# Mutating a nanobody against an HdeA/HdeB family protein

The target, an HdeA/HdeB family protein: MRKLFWLVGISLVASTSVQAQVELKTYANADGYIDVQKLTCKQLVNTYQEDADFLGVWYSGWYNGLAKKHAINVPRVKENIHQVIVYCKANNDKTIIQAIDAILKSEKKK

The starting nanobody: QLQLVETGGGLVKPGGSLRLSCVVSGFTDHAYIMAWVRQAPGKELEWVSSIDDADDDTYYEDSVKGRFTISTDNAKNTLYLQMSSLKPEDTAVYYCARIDLKEALSGKGFAHWGQGTQVTVSS

Modelled complex:
């Protein structure tokens, strides 16, 4: 009985994950539009790095522009984009907006 | 429901000082930016200052730089605007505003506003 318990631990590990990178335009509709409110962490981590950085800059500009933040701290913005990507690798089911919210809340607590 | 209440306005002579407070009540568990915005009589709304809760970076409109200081006390859920070297052109209703990231980027309203507090700078 106790030995069968071990056989069930299949797991998990397998995941595949994707190495195959997807161009950002693959997520667009037929007219070339992406609804950035609906983009997911899975989509972010599966696109090329330069597209992930492009999206990060777009969200940063959108949010900061609402508050008239007309200056950026370049190393901090780059680090925040990196942290969002890392968070998204572990949280594929979240939206990118949810990931950004989590990272910015976490930064304040440090 | 988020509520914002400004206090601390009043009549002050040119060169004087005033500290505005904005007490925030309600849910605060999202990333946000706080701002002060003012409206002089007959004028449009004018952004004054912002503070980002995530990193405490502060931003000021050019005409108030060096005279006004924005700050927060998160333990009291309060935003401040310390105003000094006040001029007649600073006369306005001052509003505090909060821009929550999730609400702003989801299309659910741009910001939460208080009712405003009057600042009058006059001889």
């Amino acid at each position: 009985m106790r030995k069968l318990f071990w056989l069930v631990g299949i797991s998990l590990v397998a995941s595949t994950s994707v190495q195959a990178q997807v161009e950002l335009k693959t997520y667009a509709n037929a007219d070339g539009y992406i609804d950035v409110q609906k983009l997911t962490c899975k989509q972010l981590v599966n696109t090329y790095q330069e597209d992930a950085d492009f999206l990060g800059v777009w969200y940063s500009g959108w949010y900061n522009g609402l508050a008239k933040k007309h200056a950026i701290n370049v190393p901090r913005v780059k680090e925040n984009i990196h942290q969002v990507i890392v968070y998204c690798k572990a949280n594929n089911d979240k939206t990118i907006i949810q990931a950004i919210d989590a990272i910015l809340k976490s930064e304040k607590k440090k | 429901q988020l509520q914002l209440v400004e206090t601390g306005g009043g009549l002050v002579k040119p060169g004087g000082s005033l500290r505005l407070s904005c007490v925030v009540s309600g849910f605060t568990d999202h990333a946000y930016i706080m701002a002060w915005v003012r409206q002089a009589p007959g004028k449009e709304l004018e952004w004054v200052s912002s503070i980002d809760d995530a990193d405490d970076d502060t931003y000021y409109e050019d005409s108030v730089k060096g005279r006004f200081t924005i700050s927060t006390d998160n333990a009291k859920n309060t935003l401040y605007l310390q105003m000094s070297s006040l001029k007649p052109e600073d006369t306005a209703v001052y509003y505090c505003a909060r821009i929550d990231l999730k609400e702003a980027l989801s299309g659910k309203g741009f910001a939460h506003w208080g009712q405003g507090t009057q600042v009058t700078v006059s001889s």

The site was mostly helical, with a hydrophobic surface that included target Trp62, Tyr63, Leu66, Ile97 and Leu104. The nanobody's CDR3 loop covered much of it, CDR1 met target Asp101, and CDR2 faced target Lys69, Arg76 and Lys108. Residues are numbered sequentially along each chain, without an antibody scheme.

All structures and binding outcomes here were computed, and none has been measured. Each mutant was made from the best design so far, called the parent sequence.

## His30Ser and Leu101Phe

Together, His30Ser and Leu101Phe increased predicted affinity. In CDR3, Phe101 kept leucine's contacts with target Tyr63, Ile100 and Asp101 and also reached Ile97 and Leu104. In CDR1, Ser30 gave up a hydrogen bond to target Asp101, which gained a salt bridge to binder Lys102. Either mutation could have been responsible, and both entered the parent sequence.

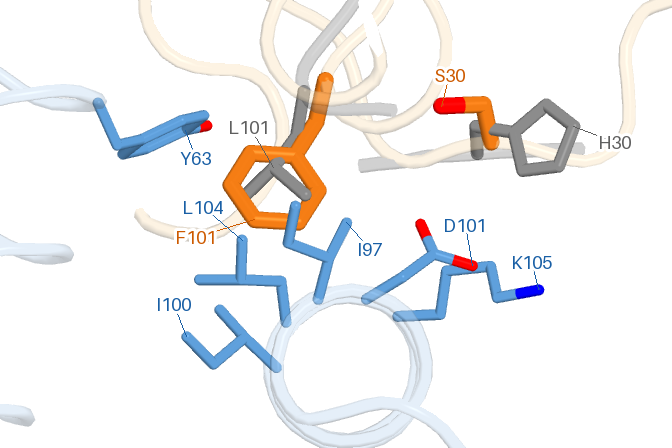
Leu101Phe and His30Ser near target Tyr63, Ile97, Asp101 and Leu104, with old side chains gray, new ones orange and target residues blue. In every panel, a dashed line is a polar contact in that particular model; the description keeps to bonds found in a majority of the models.

## Asp52Asn

Asp52Asn, in CDR2, decreased predicted affinity. Asparagine still touched target Tyr63, but lost the hydrogen bond to it and the salt bridge to target Lys69. Because the two side chains are similar in shape, the missing charge was the likely cause.

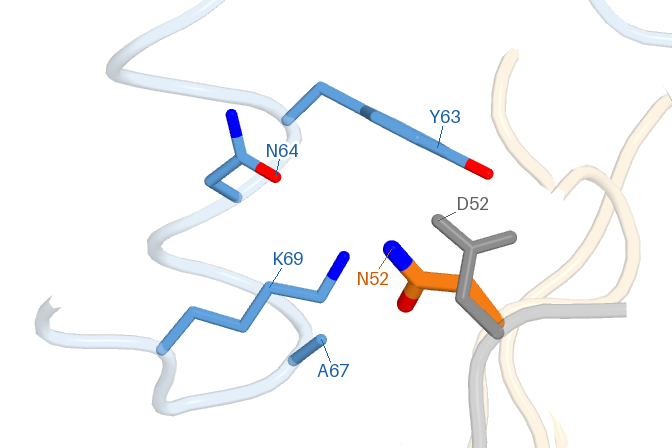
Asp52Asn beside target Tyr63 and Lys69.

## Ala54Asp and Leu105Lys

Predicted affinity fell sharply with Ala54Asp and Leu105Lys, and the complex could not be modelled reliably. Binder Ala54 had rested on target Leu104, and binder Leu105 on target Trp62 and Ile97. Placing charges against these nonpolar groups was probably costly.

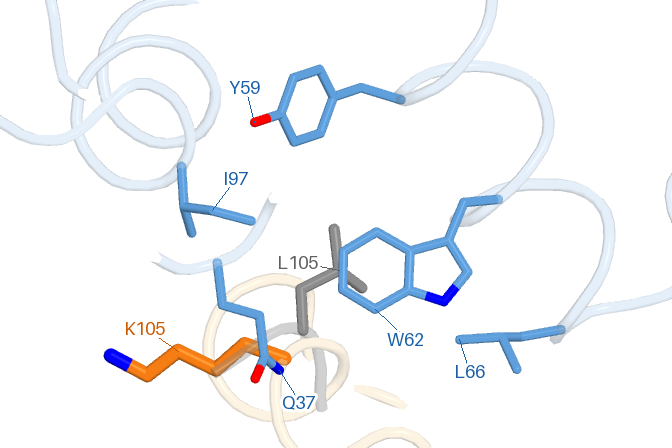
Leu105Lys with target Gln37, Trp62 and Ile97.

## Tyr32Asp and Ile99Val

Combining Tyr32Asp with Ile99Val caused a large decrease in predicted affinity, leaving no trustworthy binding arrangement. In the parent sequence, Tyr32 only grazed target Tyr63 and Lys108, while Ile99 lay against target Leu66. Such modest contacts do not readily explain the loss.

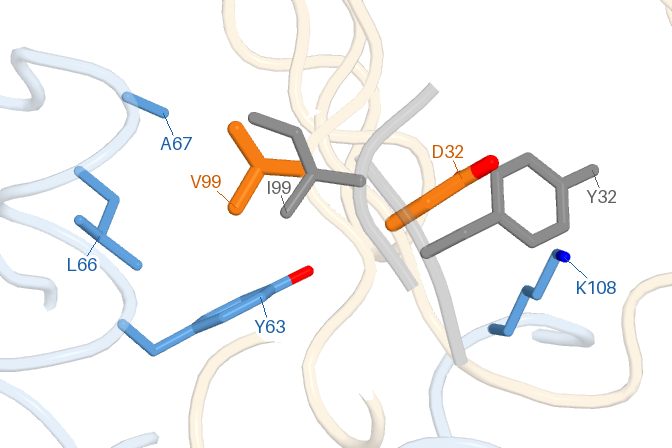
Ile99Val and Tyr32Asp near target Tyr63, Leu66 and Lys108.

## Tyr32Leu and Phe101Asn

The mutant carrying Tyr32Leu and Phe101Asn had far lower predicted affinity. Its placement was too uncertain to read new contacts. It lacked both the ring that had covered target Tyr63, Ile100 and Leu104 and the lightly engaged binder Tyr32, which may have helped shape CDR1.

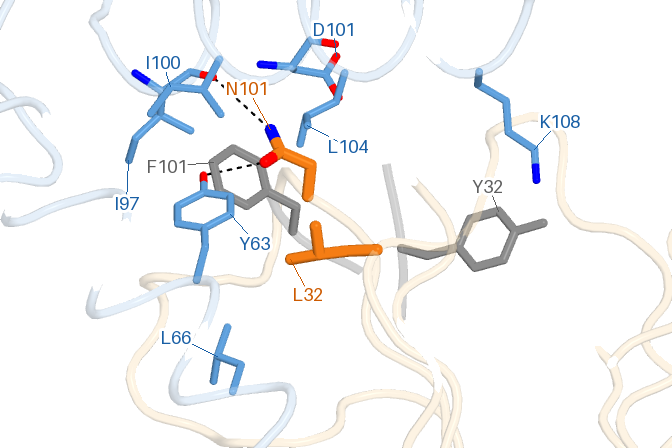
Phe101Asn and Tyr32Leu with target Tyr63, Ile100, Leu104 and Lys108.

## Asp53Gln and Ala54His

Asp53Gln with Ala54His left predicted affinity about the same. The salt bridge and backbone hydrogen bond to target Lys108 disappeared, while His54 hydrogen-bonded to target Tyr63 and reached Glu107. Gains may have offset losses, and the parent sequence was kept.

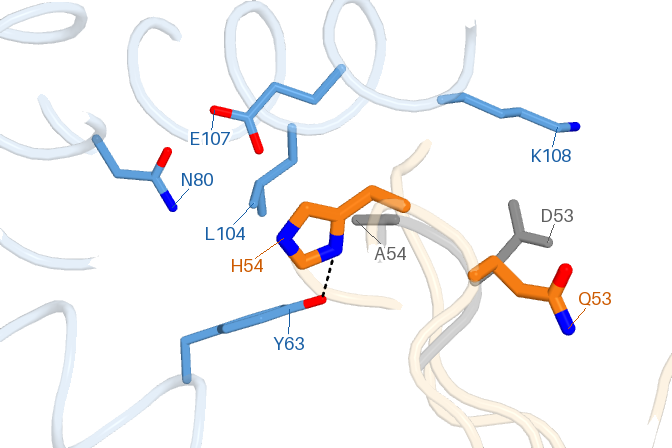
Ala54His and Asp53Gln beside target Tyr63, Glu107 and Lys108.

## Asp52Val

With Asp52Val, predicted affinity decreased steeply. Valine stayed against target Tyr63 but could neither hydrogen-bond to it nor pair with target Lys69, and binder Ile99 slipped off target Leu66. The result suggests that a branched, nonpolar group suited this polar spot even less than asparagine.

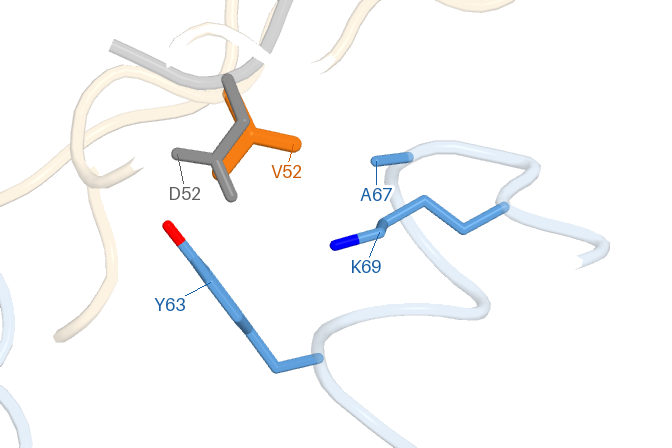
Asp52Val with target Tyr63, Ala67 and Lys69.

## Phe101Ser

Phe101Ser made little difference to predicted affinity and was not carried forward. Serine lost the packing against target Ile97, Ile100 and Leu104, but both it and binder Ser30 formed hydrogen bonds to target Asp101. Polar contacts could apparently stand in for the ring. This also casts suspicion on Tyr32Leu in the earlier pairing with Phe101Asn.

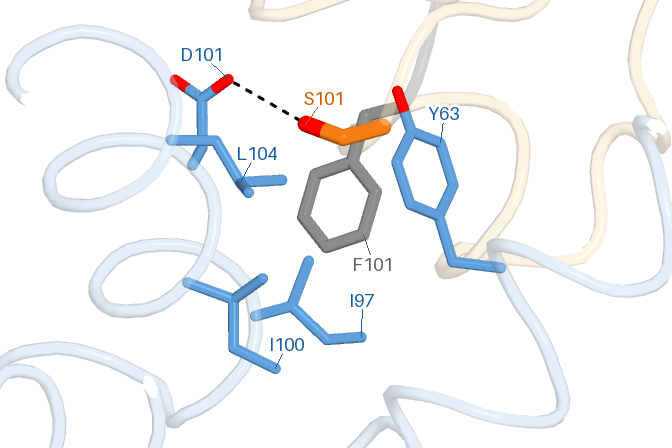
Phe101Ser among target Tyr63, Ile100, Asp101 and Leu104.

## Ala54Ser and Tyr59Trp

Predicted affinity increased with the CDR2 mutations Ala54Ser and Tyr59Trp. Where tyrosine had met target Lys69, the broader tryptophan extended along the target loop to His70 and Ala71. Ser54 preserved alanine's contacts with target Leu104 and Lys108. Both joined the parent sequence, their separate effects unresolved.

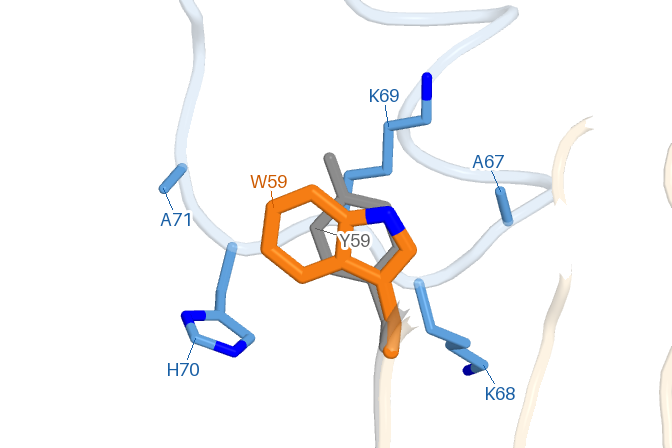
Tyr59Trp alongside target Lys69, His70 and Ala71.

## Ser30Phe

Ser30Phe lowered predicted affinity. Like serine, phenylalanine only brushed target Asp101 and Lys105, so the ring found little to bury itself against. Meanwhile, binder Phe101 lost its packing with target Ile97 and Asp101, which may account for the decrease.

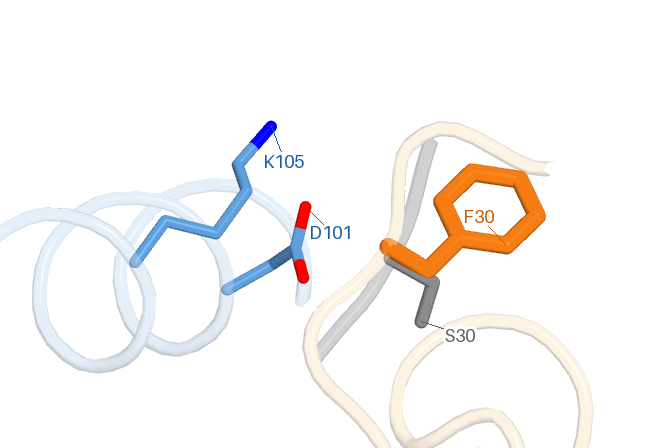
Ser30Phe near target Asp101 and Lys105.

## Tyr32Trp and Ser106Ile

Pairing Tyr32Trp with Ser106Ile decreased predicted affinity. Trp32 remained at the fringe of target Tyr63, while Ile106 in CDR3 made firmer contact with target Ile97 than serine had. These contacts leave the decrease unexplained.

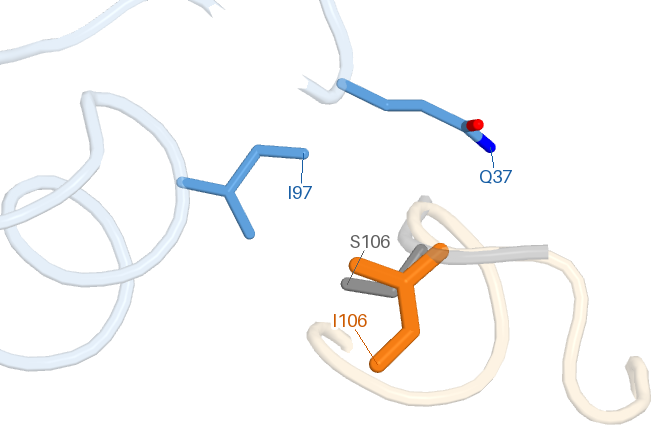
Ser106Ile with target Gln37 and Ile97.

## Asp52Pro

Predicted affinity dropped with Asp52Pro. The bonds from this position to target Tyr63 and Lys69 vanished, and binder Ser54 let go of target Leu104 and Lys108, perhaps because proline constrained the loop. A new salt bridge from binder Asp57 to target Lys69 was apparently not enough to compensate.

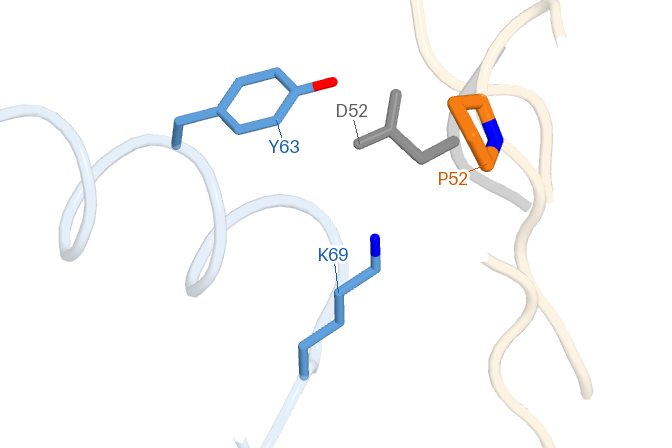
Asp52Pro beside target Tyr63 and Lys69.

## Asp55Gln and Phe101Trp

Asp55Gln plus Phe101Trp reduced predicted affinity. Gln55 traded salt bridges with target Lys69 and Arg76 for hydrogen bonds to Arg76 and Asn80. Trp101 left target Ile97, Ile100 and Leu104 for Leu66 and Ala67, while binder Ile33 lost packing. Lost charge, excess bulk or both may have mattered.

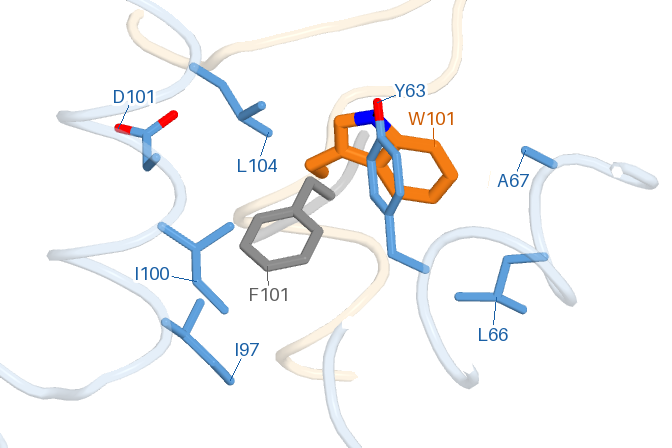
Phe101Trp among target Tyr63, Leu66, Ala67 and Ile100.

## Ala31His and Trp59Thr

A decrease in predicted affinity followed Ala31His and Trp59Thr. His31 kept alanine's contacts and added a hydrogen bond to target Tyr63. Thr59 bonded to the backbone of target Ala67 but no longer reached His70 or Ala71, and binder Asp57 switched from target Arg76 to Lys69. Reduced coverage of the target loop is one possible cause.

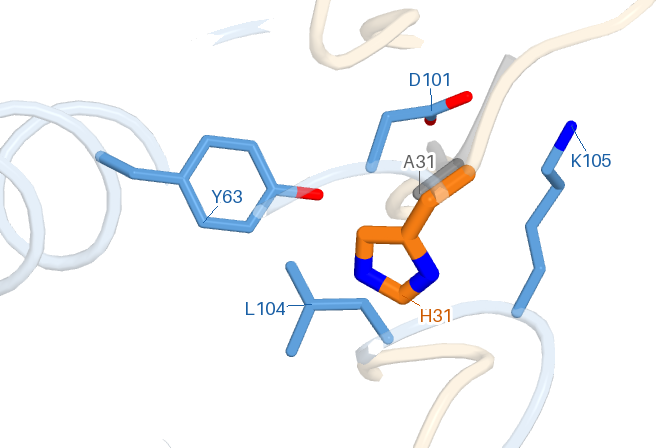
Ala31His near target Tyr63, Asp101 and Leu104.

## Ile99Trp

Ile99Trp, in CDR3, decreased predicted affinity. Isoleucine had packed against target Leu66, whereas tryptophan scarcely met it. The large, flat ring probably could not settle into the same space.

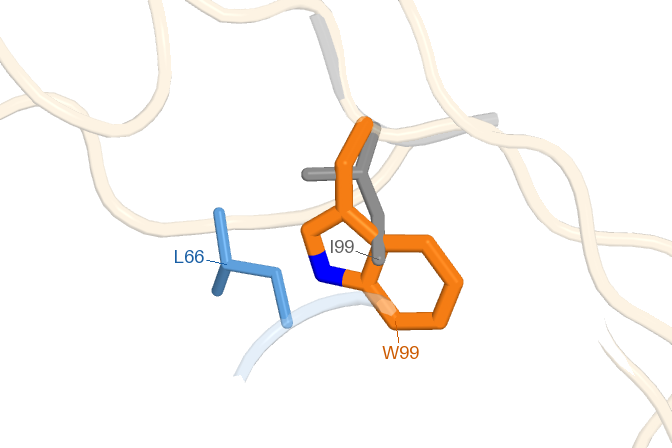
Ile99Trp beside target Leu66.

## Leu105Phe

Leu105Phe increased predicted affinity by a wide margin. Phenylalanine retained target Trp62 and Ile97 as partners and added target Trp58 and Tyr59, plausibly because its ring fitted this aromatic cluster. The backbone hydrogen bond to target Gln37 was lost, but binder Ala104 gained one to target Trp62 and settled against Tyr63. This mutant became the parent sequence.

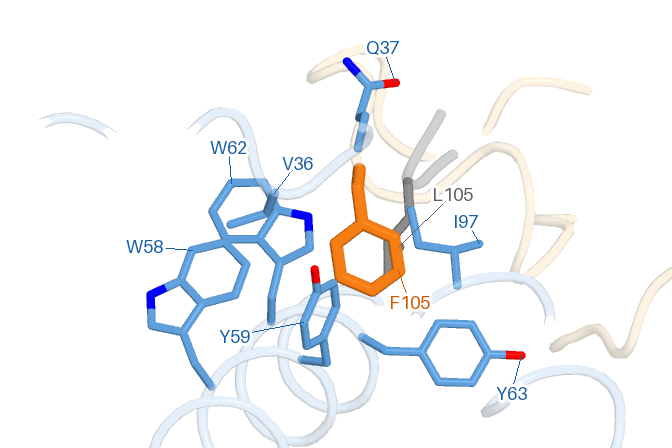
Leu105Phe among target Trp58, Tyr59, Trp62 and Ile97.

## Ser30Arg and Ser106Ala

Ser30Arg with Ser106Ala greatly decreased predicted affinity. Neither position made much contact before or after. Elsewhere, binder Ser54 and Ala104 lost their backbone hydrogen bonds to target Lys108 and Trp62, respectively. Arginine near target Lys105 and Lys109 may have been repelled, though its effect was not isolated.

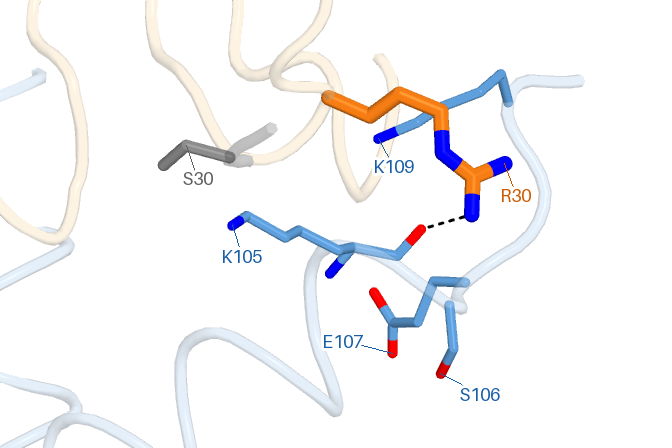
Ser30Arg near target Lys105 and Lys109, with the old binder overlaid on the new pose.

## Ser54Glu and Phe105Leu

Predicted affinity declined with Ser54Glu and Phe105Leu. Leucine no longer reached target Trp58, and binder Ala104 lost its hold on target Trp62 and Tyr63, consistent with undoing the earlier gain. Glu54 may also have contributed, since it left target Leu104 and Lys108 and approached the like-charged Glu107.

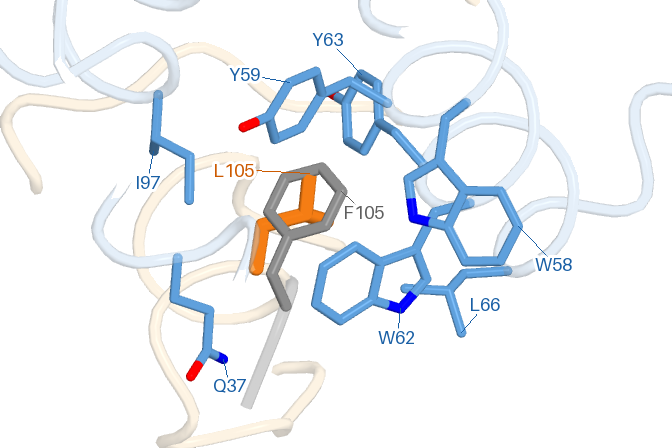
Phe105Leu with target Trp58, Tyr59, Trp62 and Ile97.

## Trp59Tyr

After Trp59Tyr, predicted affinity was essentially unchanged, and the parent sequence kept tryptophan. Tyrosine covered target Lys69 and His70 but missed Ala71. Either ring seemed adequate in this background, so the earlier gain alongside Ala54Ser cannot simply be credited to tryptophan.

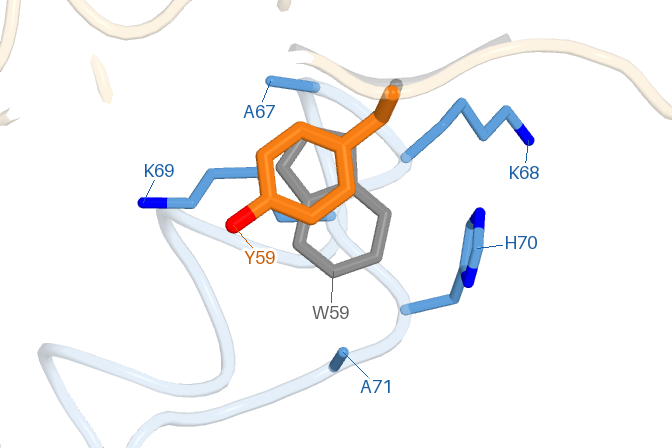
Trp59Tyr alongside target Lys69, His70 and Ala71.

## The final design and what the target wants

The best design carried His30Ser, Ala54Ser, Tyr59Trp, Leu101Phe and Leu105Phe. Its interface was modelled with confidence, and its predicted affinity was far above that of the start.

Final sequence: QLQLVETGGGLVKPGGSLRLSCVVSGFTDSAYIMAWVRQAPGKELEWVSSIDDSDDDTWYEDSVKGRFTISTDNAKNTLYLQMSSLKPEDTAVYYCARIDFKEAFSGKGFAHWGQGTQVTVSS

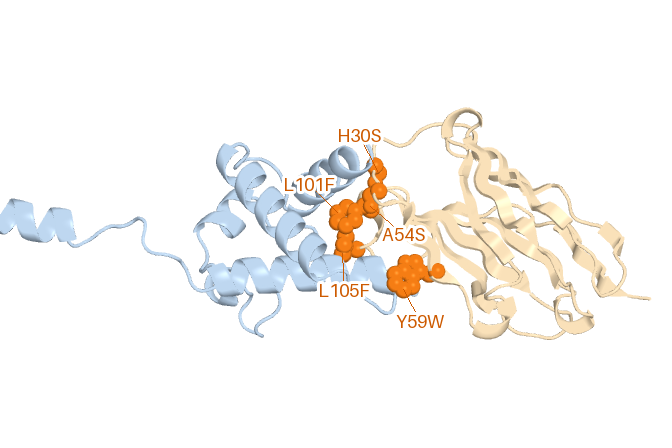
The final complex, with the target pale blue, the binder pale orange and the mutated side chains as orange spheres.

The predictions favor a binder that combines aromatic packing in CDR3 with an acidic CDR2. The clearest evidence supported binder Phe105, set against target Trp58, Tyr59, Trp62 and Ile97, and binder Asp52, paired with target Lys69. Binder Asp53, Asp55 and Asp57 complemented target Lys108 and Arg76, though none was tested alone.

Elsewhere on the binder, the predictions favor isoleucine over tryptophan at 99 and a small serine at 30. They accept tryptophan or tyrosine at 59, and either a packing phenylalanine or a hydrogen-bonding serine at 101. They argue against replacing Asp52 or adding bulk at 30 or 99. Less certainly, because the evidence came from paired mutations, they also discourage replacing Tyr32, placing an acid at 54 or putting lysine at 105.